Substitutions in a nanobody against ribosomal protein uL18

The target is large ribosomal subunit protein uL18 from Nitrosomonas.

Target sequence: MLLNTKQMRLRRAKATRIKIGNSRQFRLSVHKSNNHIYAQILDPSSNRVIVSASTVEAEVKKQYPSGGTIEAAKYVGHLVAKKSIESQIYEVAFDRSGFKYHGRIKALADAARSAGMKF

Starting nanobody, numbered sequentially along the chain: QVQLVESGGGLVQAGGSLRLSCAASGFTDDLYLLAWFRRAPGKEREFVAYIVVFFGDTEYTDSVKGRFTISRDHAKNTVSLQMNSLRPEDTAVYYCAKPERAYGPGYKYWGQGTRVTVSA

The predicted pose of the binder on its target:
Amino acid sequence: MLLNTKQMRLRRAKATRIKIGNSRQFRLSVHKSNNHIYAQILDPSSNRVIVSASTVEAEVKKQYPSGGTIEAAKYVGHLVAKKSIESQIYEVAFDRSGFKYHGRIKALADAARSAGMKF
Amino acid sequence: QVQLVESGGGLVQAGGSLRLSCAASGFTDDLYLLAWFRRAPGKEREFVAYIVVFFGDTEYTDSVKGRFTISRDHAKNTVSLQMNSLRPEDTAVYYCAKPERAYGPGYKYWGQGTRVTVSA
């Protein structure tokens, strides 16, 4: 008895989603607004924030008063990566929270990679 | 090809000052880290300081805090180590180093070194 093409496709998609959805990898979650960008490292087992960096933090505002820029996004990416590596977290899944991979999101990700994160 | 060239080493009396420079070239990434290491006679190479060149973030080993200052010179495209209040135990060959990634394990690129001798 042969499964039809749709049944076989649904079987494969479900197994793939289960593997991806059950990942035990830490996540680098990124969110942005017009004036700010936010990055968090999330524990896969508890969904707790382990480290975070954003343009709303005083340390970042001091150096980057305008939080909606590429330069500020680069700094946030660098800072979250530094904090993550200090916490012994080197490899993550990148979660762009539905934003396109360009502009400030890309700048943040590229800076995090340059700092030593793998994703 | 990445090249790191140190300069500014020499002989100085204890309590004196010296400024080392590192010229770095042969790469295109703008988000990079440069570090100073030193090797005293008969000892292993040890970390001294780093700077993340684009951002200016710095770190120092405890024994040089307050005496050494690492900085960048955008006009000359160099990184400098200002060494003040020098002590005989600061005598070493000083190396500039660059990792492949800023906070990744290990340093991939090294200069030839510049000798610093601090006499009593």
């Amino acid at each position: 008895m042969l499964l039809n093409t749709k049944q076989m496709r649904l079987r494969r998609a479900k197994a793939t989603r289960i593997k991806i959805g059950n990942s035990r990898q830490f996540r680098l979650s990124v969110h942005k607004s017009n004036n700010h960008i936010y990055a968090q490292i999330l524990d896969p087992s508890s969904n707790r924030v382990i480290v975070s960096a954003s343009t709303v933090e005083a340390e970042v505002k001091k150096q980057y008063p305008s939080g909606g820029t590429i330069e500020a996004a680069k700094y946030v990416g660098h800072l979250v990566a530094k904090k993550s590596i200090e916490s012994q977290i080197y490899e993550v899944a990148f979660d762009r929270s539905g934003f396109k991979y360009h502009g400030r999101i890309k700048a943040l990700a590229d800076a995090a990679r340059s700092a030593g994160m793998k994703f | 090809q990445v090249q790191l060239v140190e300069s500014g080493g020499g002989l100085v009396q204890a309590g004196g000052s010296l400024r080392l420079s590192c010229a770095a070239s042969g790469f295109t990434d703008d988000l990079y880290l440069l570090a100073w290491f030193r090797r005293a006679p008969g000892k292993e190479r040890e970390f001294v300081a780093y700077i993340v060149v684009f951002f200016g973030d710095t770190e120092y080993t405890d024994s040089v805090k307050g005496r050494f200052t690492i900085s960048r010179d955008h006009a000359k495209n160099t990184v400098s180590l200002q060494m003040n209040s020098l002590r005989p135990e600061d005598t070493a060959v000083y190396y500039c180093a660059k990792p492949e990634r800023a906070y990744g394990p290990g340093y991939k690129y090294w200069g030839q070194g510049t000798r610093v001798t601090v006499s009593a």

All structures and binding outcomes here are computed predictions, and none has been measured experimentally.

1. What does Leu31Tyr, in the binder's CDR1 loop, do to the starting design? Predicted binding is improved. Leucine rests against target Ala111 and Ser114. Tyrosine keeps both, extends to Ala115 and His78, and hydrogen bonds to that histidine, so its longer reach and hydroxyl probably account for the gain. Elsewhere in the binder, Asp29 and Asp57 gain hydrogen bonds to target Ser114 and His78, respectively, and Phe54 meets target Lys74. Binder Glu59 loses its salt bridge to target Lys82, and Tyr103 its hydrogen bond to His78. This variant becomes the reference, the best design so far, on which the next step builds.

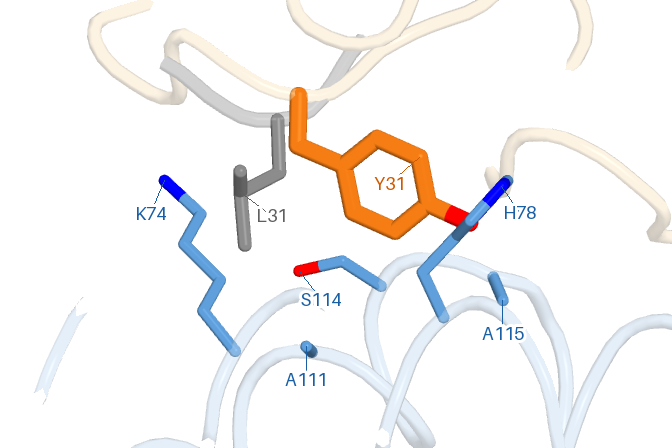
Leu31Tyr, with the old side chain in gray, the new one in orange, and target Lys74, His78, Ala111, Ser114 and Ala115 in blue. In every panel, a dashed line is a polar contact in that particular model; a bond that most other predictions lack is treated as absent in the text.

2. How does Gly104Tyr in CDR3 fare? It comes out far behind in the prediction. The glycine only grazes target Ala115 and Gly116, and with tyrosine the binder cannot be placed reliably. There may be no room for a ring here, or the loop may need glycine's backbone freedom.

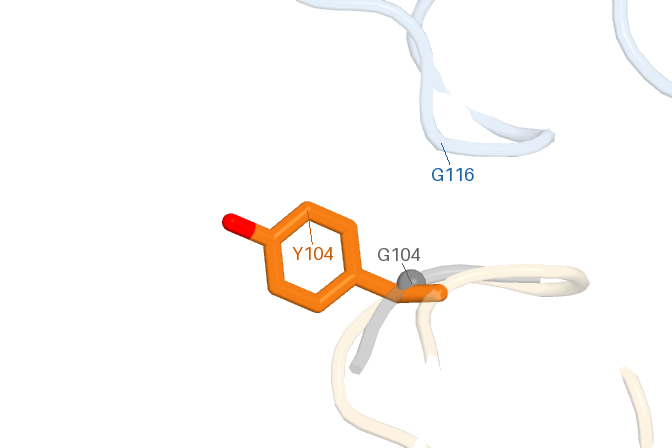
Gly104Tyr beside target Gly116.

3. What follows from adding a hydroxyl with Phe55Tyr in CDR2? The variant is predicted to bind much more weakly. Phenylalanine lies against Lys74, Tyr75 and His78 on a target helix, whereas the tyrosine variant has no dependable binding arrangement. A snug site could explain this, since burying a hydroxyl takes space and is costly without a hydrogen-bond partner.

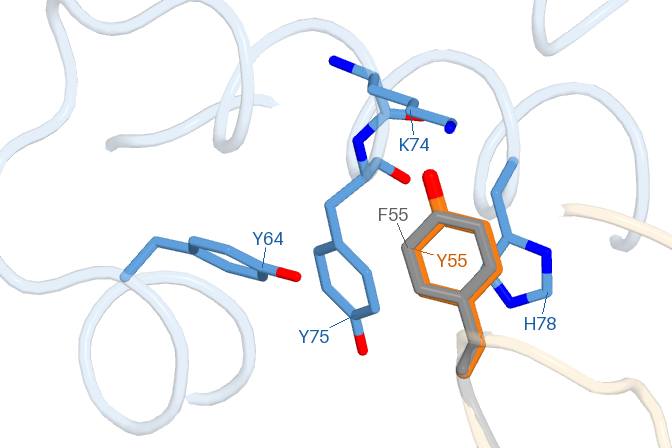
Phe55Tyr overlaid on the reference pose, with target Tyr64, Lys74, Tyr75 and His78.

4. Does Asp57Glu/Tyr103Met, spanning CDR2 and CDR3, change predicted binding? The pair is expected to help, and it enters the reference. Glu57 retains aspartate's hydrogen bond to target His78 and salt bridge to Lys82, while its longer chain also leans on His78 and hydrogen bonds to target Tyr75. Met103 keeps tyrosine's contacts with target His78, Lys82 and Ala115, including the backbone hydrogen bond to Ala115, but gives up Ile85. Binder Gly104 gains its own backbone bond to Ala115. Glutamate's reach or methionine's flexibility could be responsible, but this step cannot separate them.

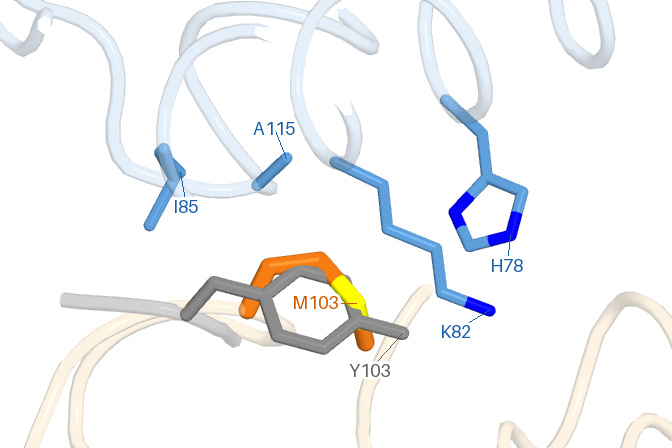
Tyr103Met among target His78, Lys82, Ile85 and Ala115.

5. What if CDR2 takes a small polar residue through Phe55Ser? Predicted binding is greatly reduced, and no convincing complex emerges. Serine is presumably too short and polar to replace the ring against target Lys74, Tyr75 and His78. Together with step 3, this suggests that the site favors a large, wholly nonpolar side chain.

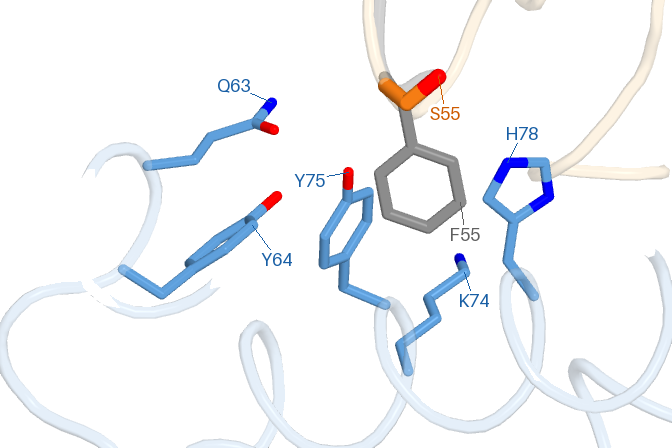
Phe55Ser overlaid on the reference pose, near target Tyr64, Lys74, Tyr75 and His78.

6. Where does Asp29Lys/Ala102Leu, in CDR1 and CDR3, stand against the reference? It falls far behind in the prediction. Both original residues hydrogen bond to target Ser114, Ala102 through its backbone, and the variant's position on the target is uncertain. Lysine's side chain cannot accept a hydrogen bond as aspartate's does, and leucine may crowd the closely paired backbones. Either or both could be at fault.

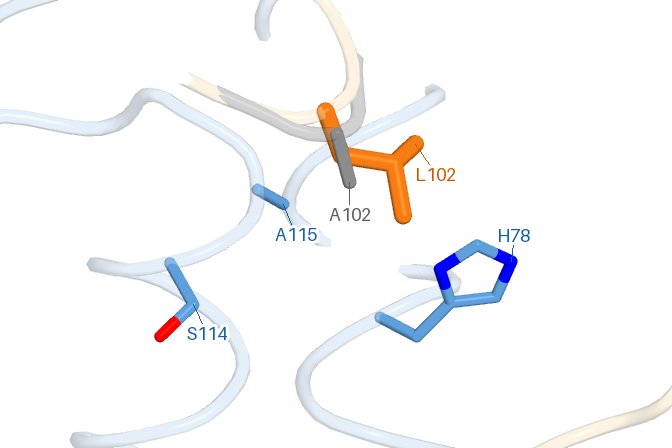
Ala102Leu with target His78, Ser114 and Ala115.

7. What happens when neighboring CDR2 residues change in Phe54Thr/Phe55Arg? This is expected to hurt badly. In the reference, Phe54 touches target Lys74 and Phe55 covers Lys74, Tyr75 and His78. Without the rings, the binder finds no well-defined placement. Lost nonpolar surface is a plausible cause, as is a positive arginine near Lys74, though the share of each substitution is unknown.

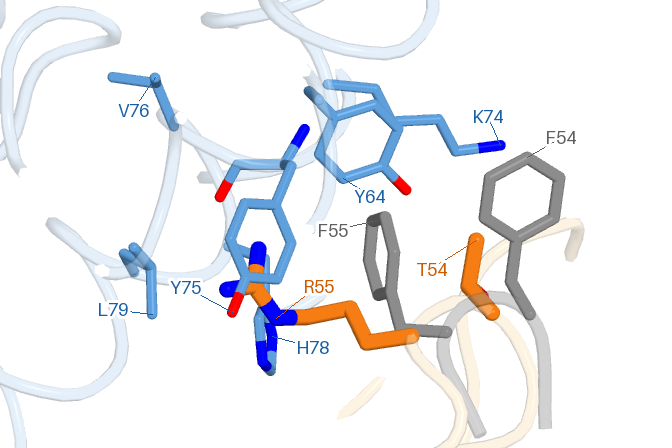
Phe54Thr/Phe55Arg overlaid on the reference pose, with target residues including Tyr64, Lys74, Tyr75 and His78.

8. How does the design respond to Met103Lys in CDR3? Much weaker binding is predicted, with no trustworthy structure for the complex. Methionine nestles against target His78, Lys82 and Ala115. Lysine is similarly long and flexible, but it would bring a positive charge close to Lys82, which probably makes it a poor fit where the uncharged methionine and tyrosine are both accommodated.

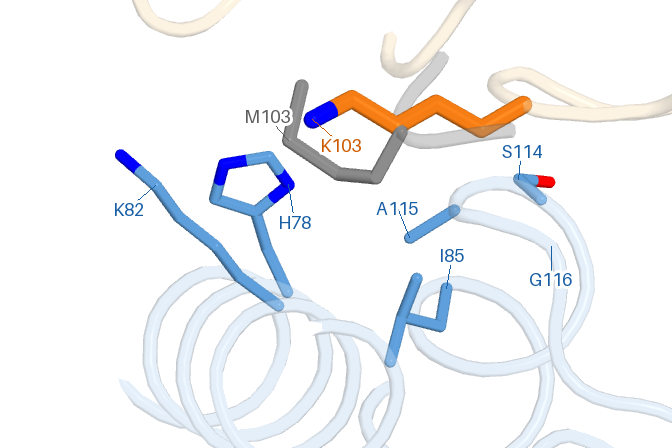
Met103Lys with target residues including His78, Lys82, Ile85 and Ala115.

9. What is the effect of removing a CDR2 side chain with Val52Gly? Predicted binding drops sharply. Valine touches target His78, and the glycine variant yields no reliable contacts to compare. Beyond giving up that contact, glycine may loosen the loop that presents binder Phe54 and Phe55.

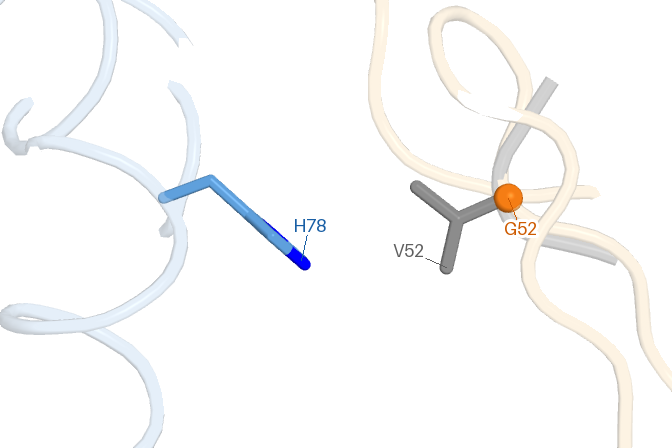
Val52Gly overlaid on the reference pose, beside target His78.

10. What comes of Ala102Val in CDR3? The variant is predicted to bind more tightly and becomes the reference. Valine makes the same backbone hydrogen bond to target Ser114 as alanine. Nearby, binder Met103 now reaches target Ile85, while binder Val52 loses touch with His78 and Gly104 loses its bond to Ala115. These mixed changes do not clearly explain the gain, although a branched side chain might steady the loop.

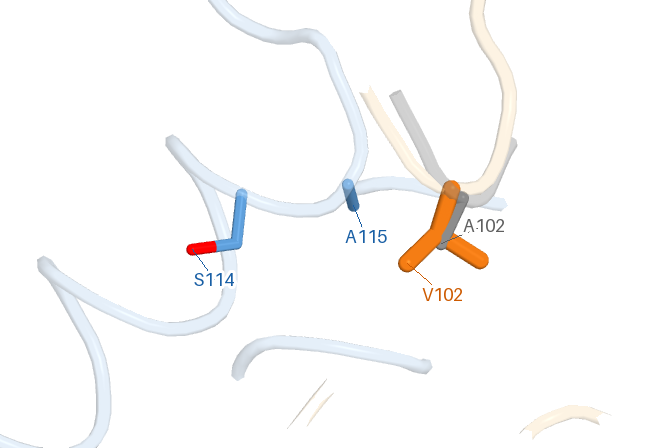
Ala102Val next to target Ser114 and Ala115.

11. Does lengthening that side chain with Val102Met make a difference? It leaves the design far behind in the prediction. Methionine preserves the backbone bond to target Ser114 and adds contact with Ala115. However, binder Tyr31, Arg101 and Met103 lose their packing against target Ala115, Ser114 and His78, respectively. The longer chain seems to win its own contact at its neighbors' expense.

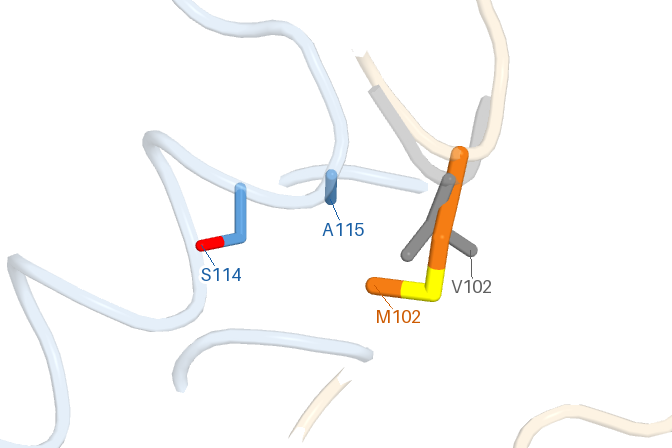
Val102Met next to target Ser114 and Ala115.

12. How does the CDR3 pair Val102Ile/Met103Tyr compare? Predicted binding is reduced. Both backbone bonds survive, Ile102 touches target Ala115, and Tyr103 adds a hydrogen bond to target His78. Binder Tyr31 also reaches target Lys74, and Glu57 forms a salt bridge with Lys82. Against that, binder Asp29 loses its bond to target Ser114, Arg101 its packing there, and Tyr31 its contact with Ala115. The resemblance to step 11 hints at crowding by residue 102, but Tyr103 may contribute too.

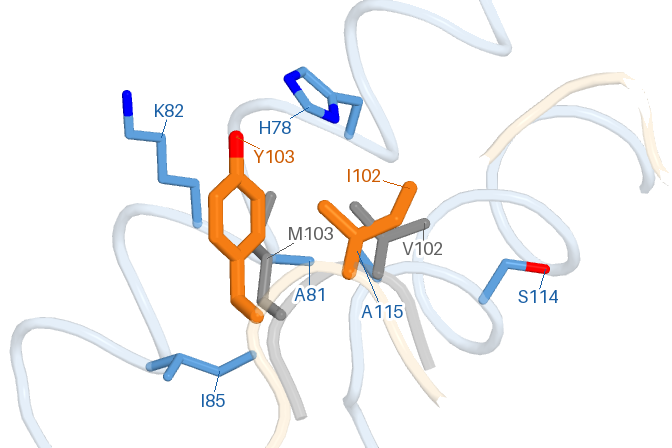
Val102Ile/Met103Tyr with target His78, Ala81, Lys82, Ile85, Ser114 and Ala115.

13. What does Phe54Gly do in CDR2? It is expected to hurt considerably. The ring lies against target Glu71 and Lys74, whereas glycine merely brushes Tyr64. The binder shifts, and although its Glu57 gains a salt bridge to target Lys82, Asp29 loses its bond to Ser114 and Met103 leaves His78. Phe54 therefore appears to help position the wider interface, perhaps by resting on the carbon stems of its charged partners.

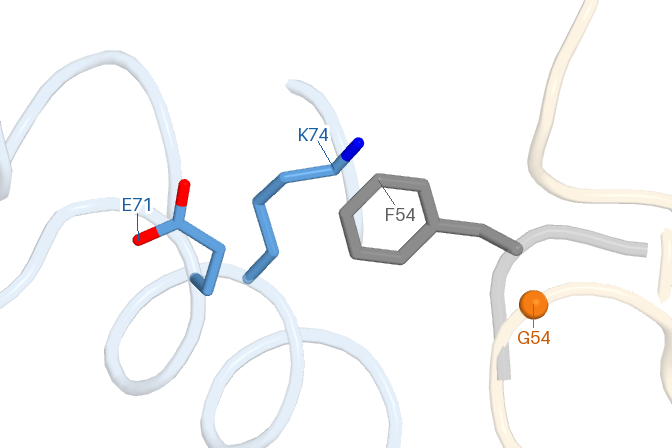
Phe54Gly with target Glu71 and Lys74.

14. What results from exchanging a CDR3 charge for a ring in Arg101Tyr? Predicted binding is essentially unchanged, and the reference keeps arginine. Both side chains sit against target Ser114 and Gly116, but only arginine hydrogen bonds to the backbone of target Arg113. That bond may be worth little, or the ring's packing may compensate for it.

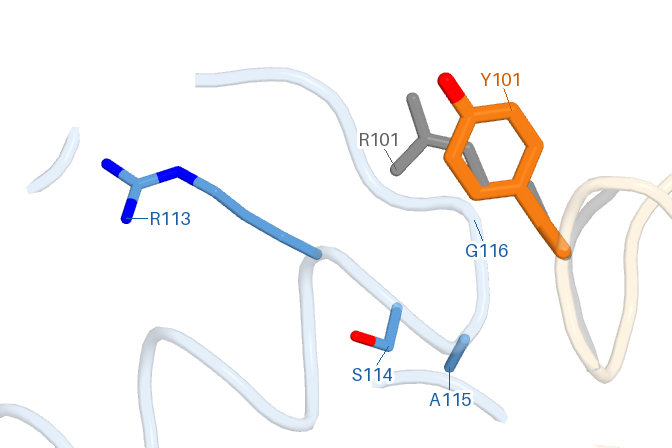
Arg101Tyr, with the reference overlaid on the variant's pose, beside target Arg113, Ser114, Ala115 and Gly116.

15. How does Asp29Ile/Phe54Glu, across CDR1 and CDR2, turn out? The variant is predicted to bind far more weakly, and its placement is unresolved. Isoleucine's side chain cannot reproduce aspartate's hydrogen bond to target Ser114. Glutamate removes the ring from target Glu71 and Lys74 and may be repelled by Glu71. Step 13 shows that losing the ring can suffice, so the cost of Ile29 remains open.

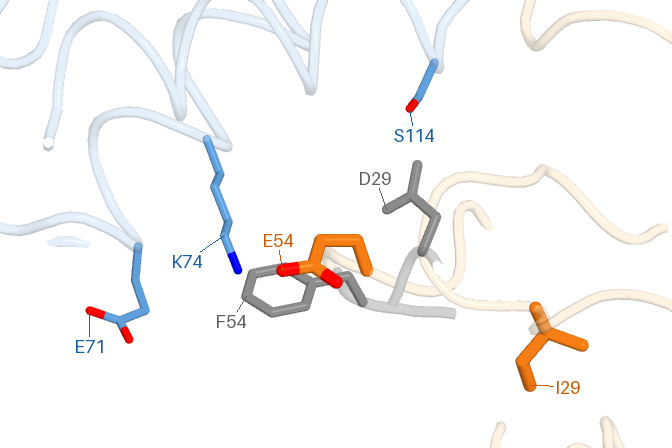
Asp29Ile/Phe54Glu with target Glu71, Lys74 and Ser114.

16. What about Tyr31Ile/Val102Asn, in CDR1 and CDR3? Predicted binding is strongly reduced, with no credible bound structure. Isoleucine lacks the hydroxyl that bonds to target His78 and probably cannot span His78, Ala111, Ser114 and Ala115 as tyrosine does. Asparagine could in principle keep valine's backbone bond to Ser114, but may favor another loop shape. Neither substitution is tested alone.

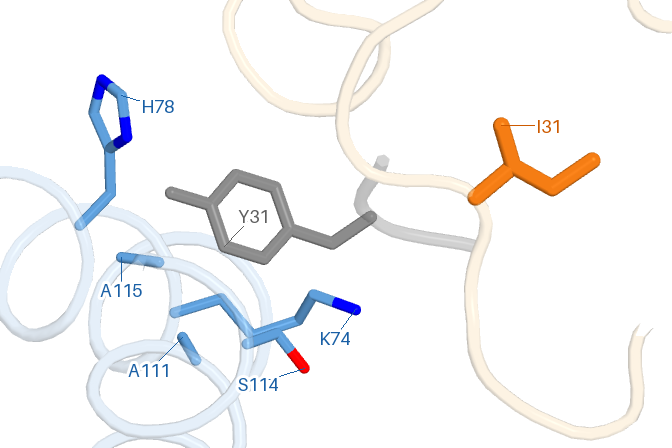
Tyr31Ile overlaid on the reference pose, with target Lys74, His78, Ala111, Ser114 and Ala115.

17. Where does Asp29Glu/Phe55Tyr, in CDR1 and CDR2, leave the design? It comes out far behind in the prediction and cannot be positioned with confidence. In the reference, Asp29 bonds to target Ser114, and Phe55 sits among target Tyr64, Lys74, Tyr75 and His78. Phe55Tyr alone has a similar outcome in step 3, making the hydroxyl the likelier cause, though glutamate's extra length may also matter.

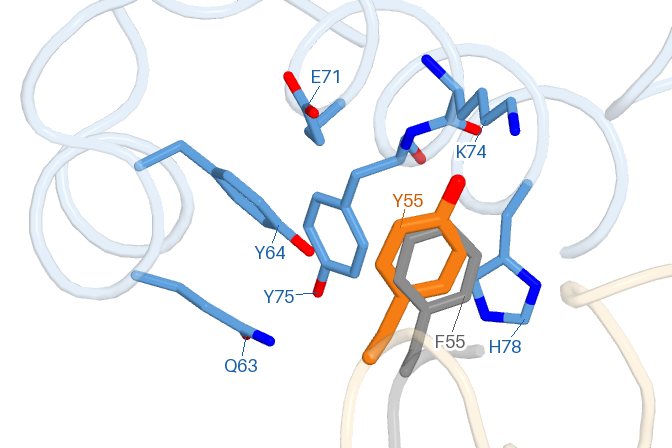
Phe55Tyr with target Gln63, Tyr64, Glu71, Lys74, Tyr75 and His78.

The best design overall is the reference from step 10, carrying Leu31Tyr/Asp57Glu/Ala102Val/Tyr103Met. It is predicted to bind much more tightly than the start, and its interface is modelled with confidence.

Final sequence: QVQLVESGGGLVQAGGSLRLSCAASGFTDDYYLLAWFRRAPGKEREFVAYIVVFFGETEYTDSVKGRFTISRDHAKNTVSLQMNSLRPEDTAVYYCAKPERVMGPGYKYWGQGTRVTVSA

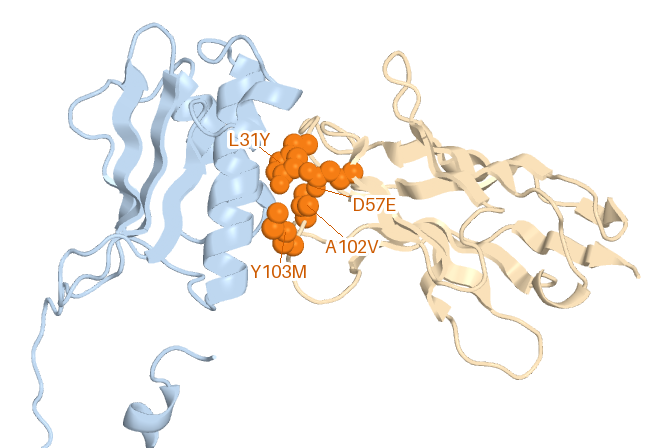
The whole final complex, with the target in pale blue, the binder in pale orange and the side chains that differ from the start as orange spheres.

The predictions favor a binder that covers both the target helix around His78 and the patch at Ser114 and Ala115. Tyrosine at binder position 31 links the two, combining broad contact with a hydrogen bond to His78. Phenylalanines at 54 and 55 cover the surface around target Lys74, and every variant that replaces either falls far behind. Glutamate at 57 and methionine at 103, favored as a pair, also meet His78. Binder residues 102 and 103 pair their backbones with target Ser114 and Ala115, with compact valine the best residue tried at 102. Position 101 accepts arginine or tyrosine. Asp29 seems worth keeping for its bond to Ser114, although it is only ever changed alongside another residue.

The predictions disfavor a hydroxyl or a small polar residue at binder position 55, a positive charge at 103, side chains larger than valine at 102, glycine at 52 or 54, and tyrosine in place of Gly104. A new contact on this surface is best judged together with what it costs the neighboring residues.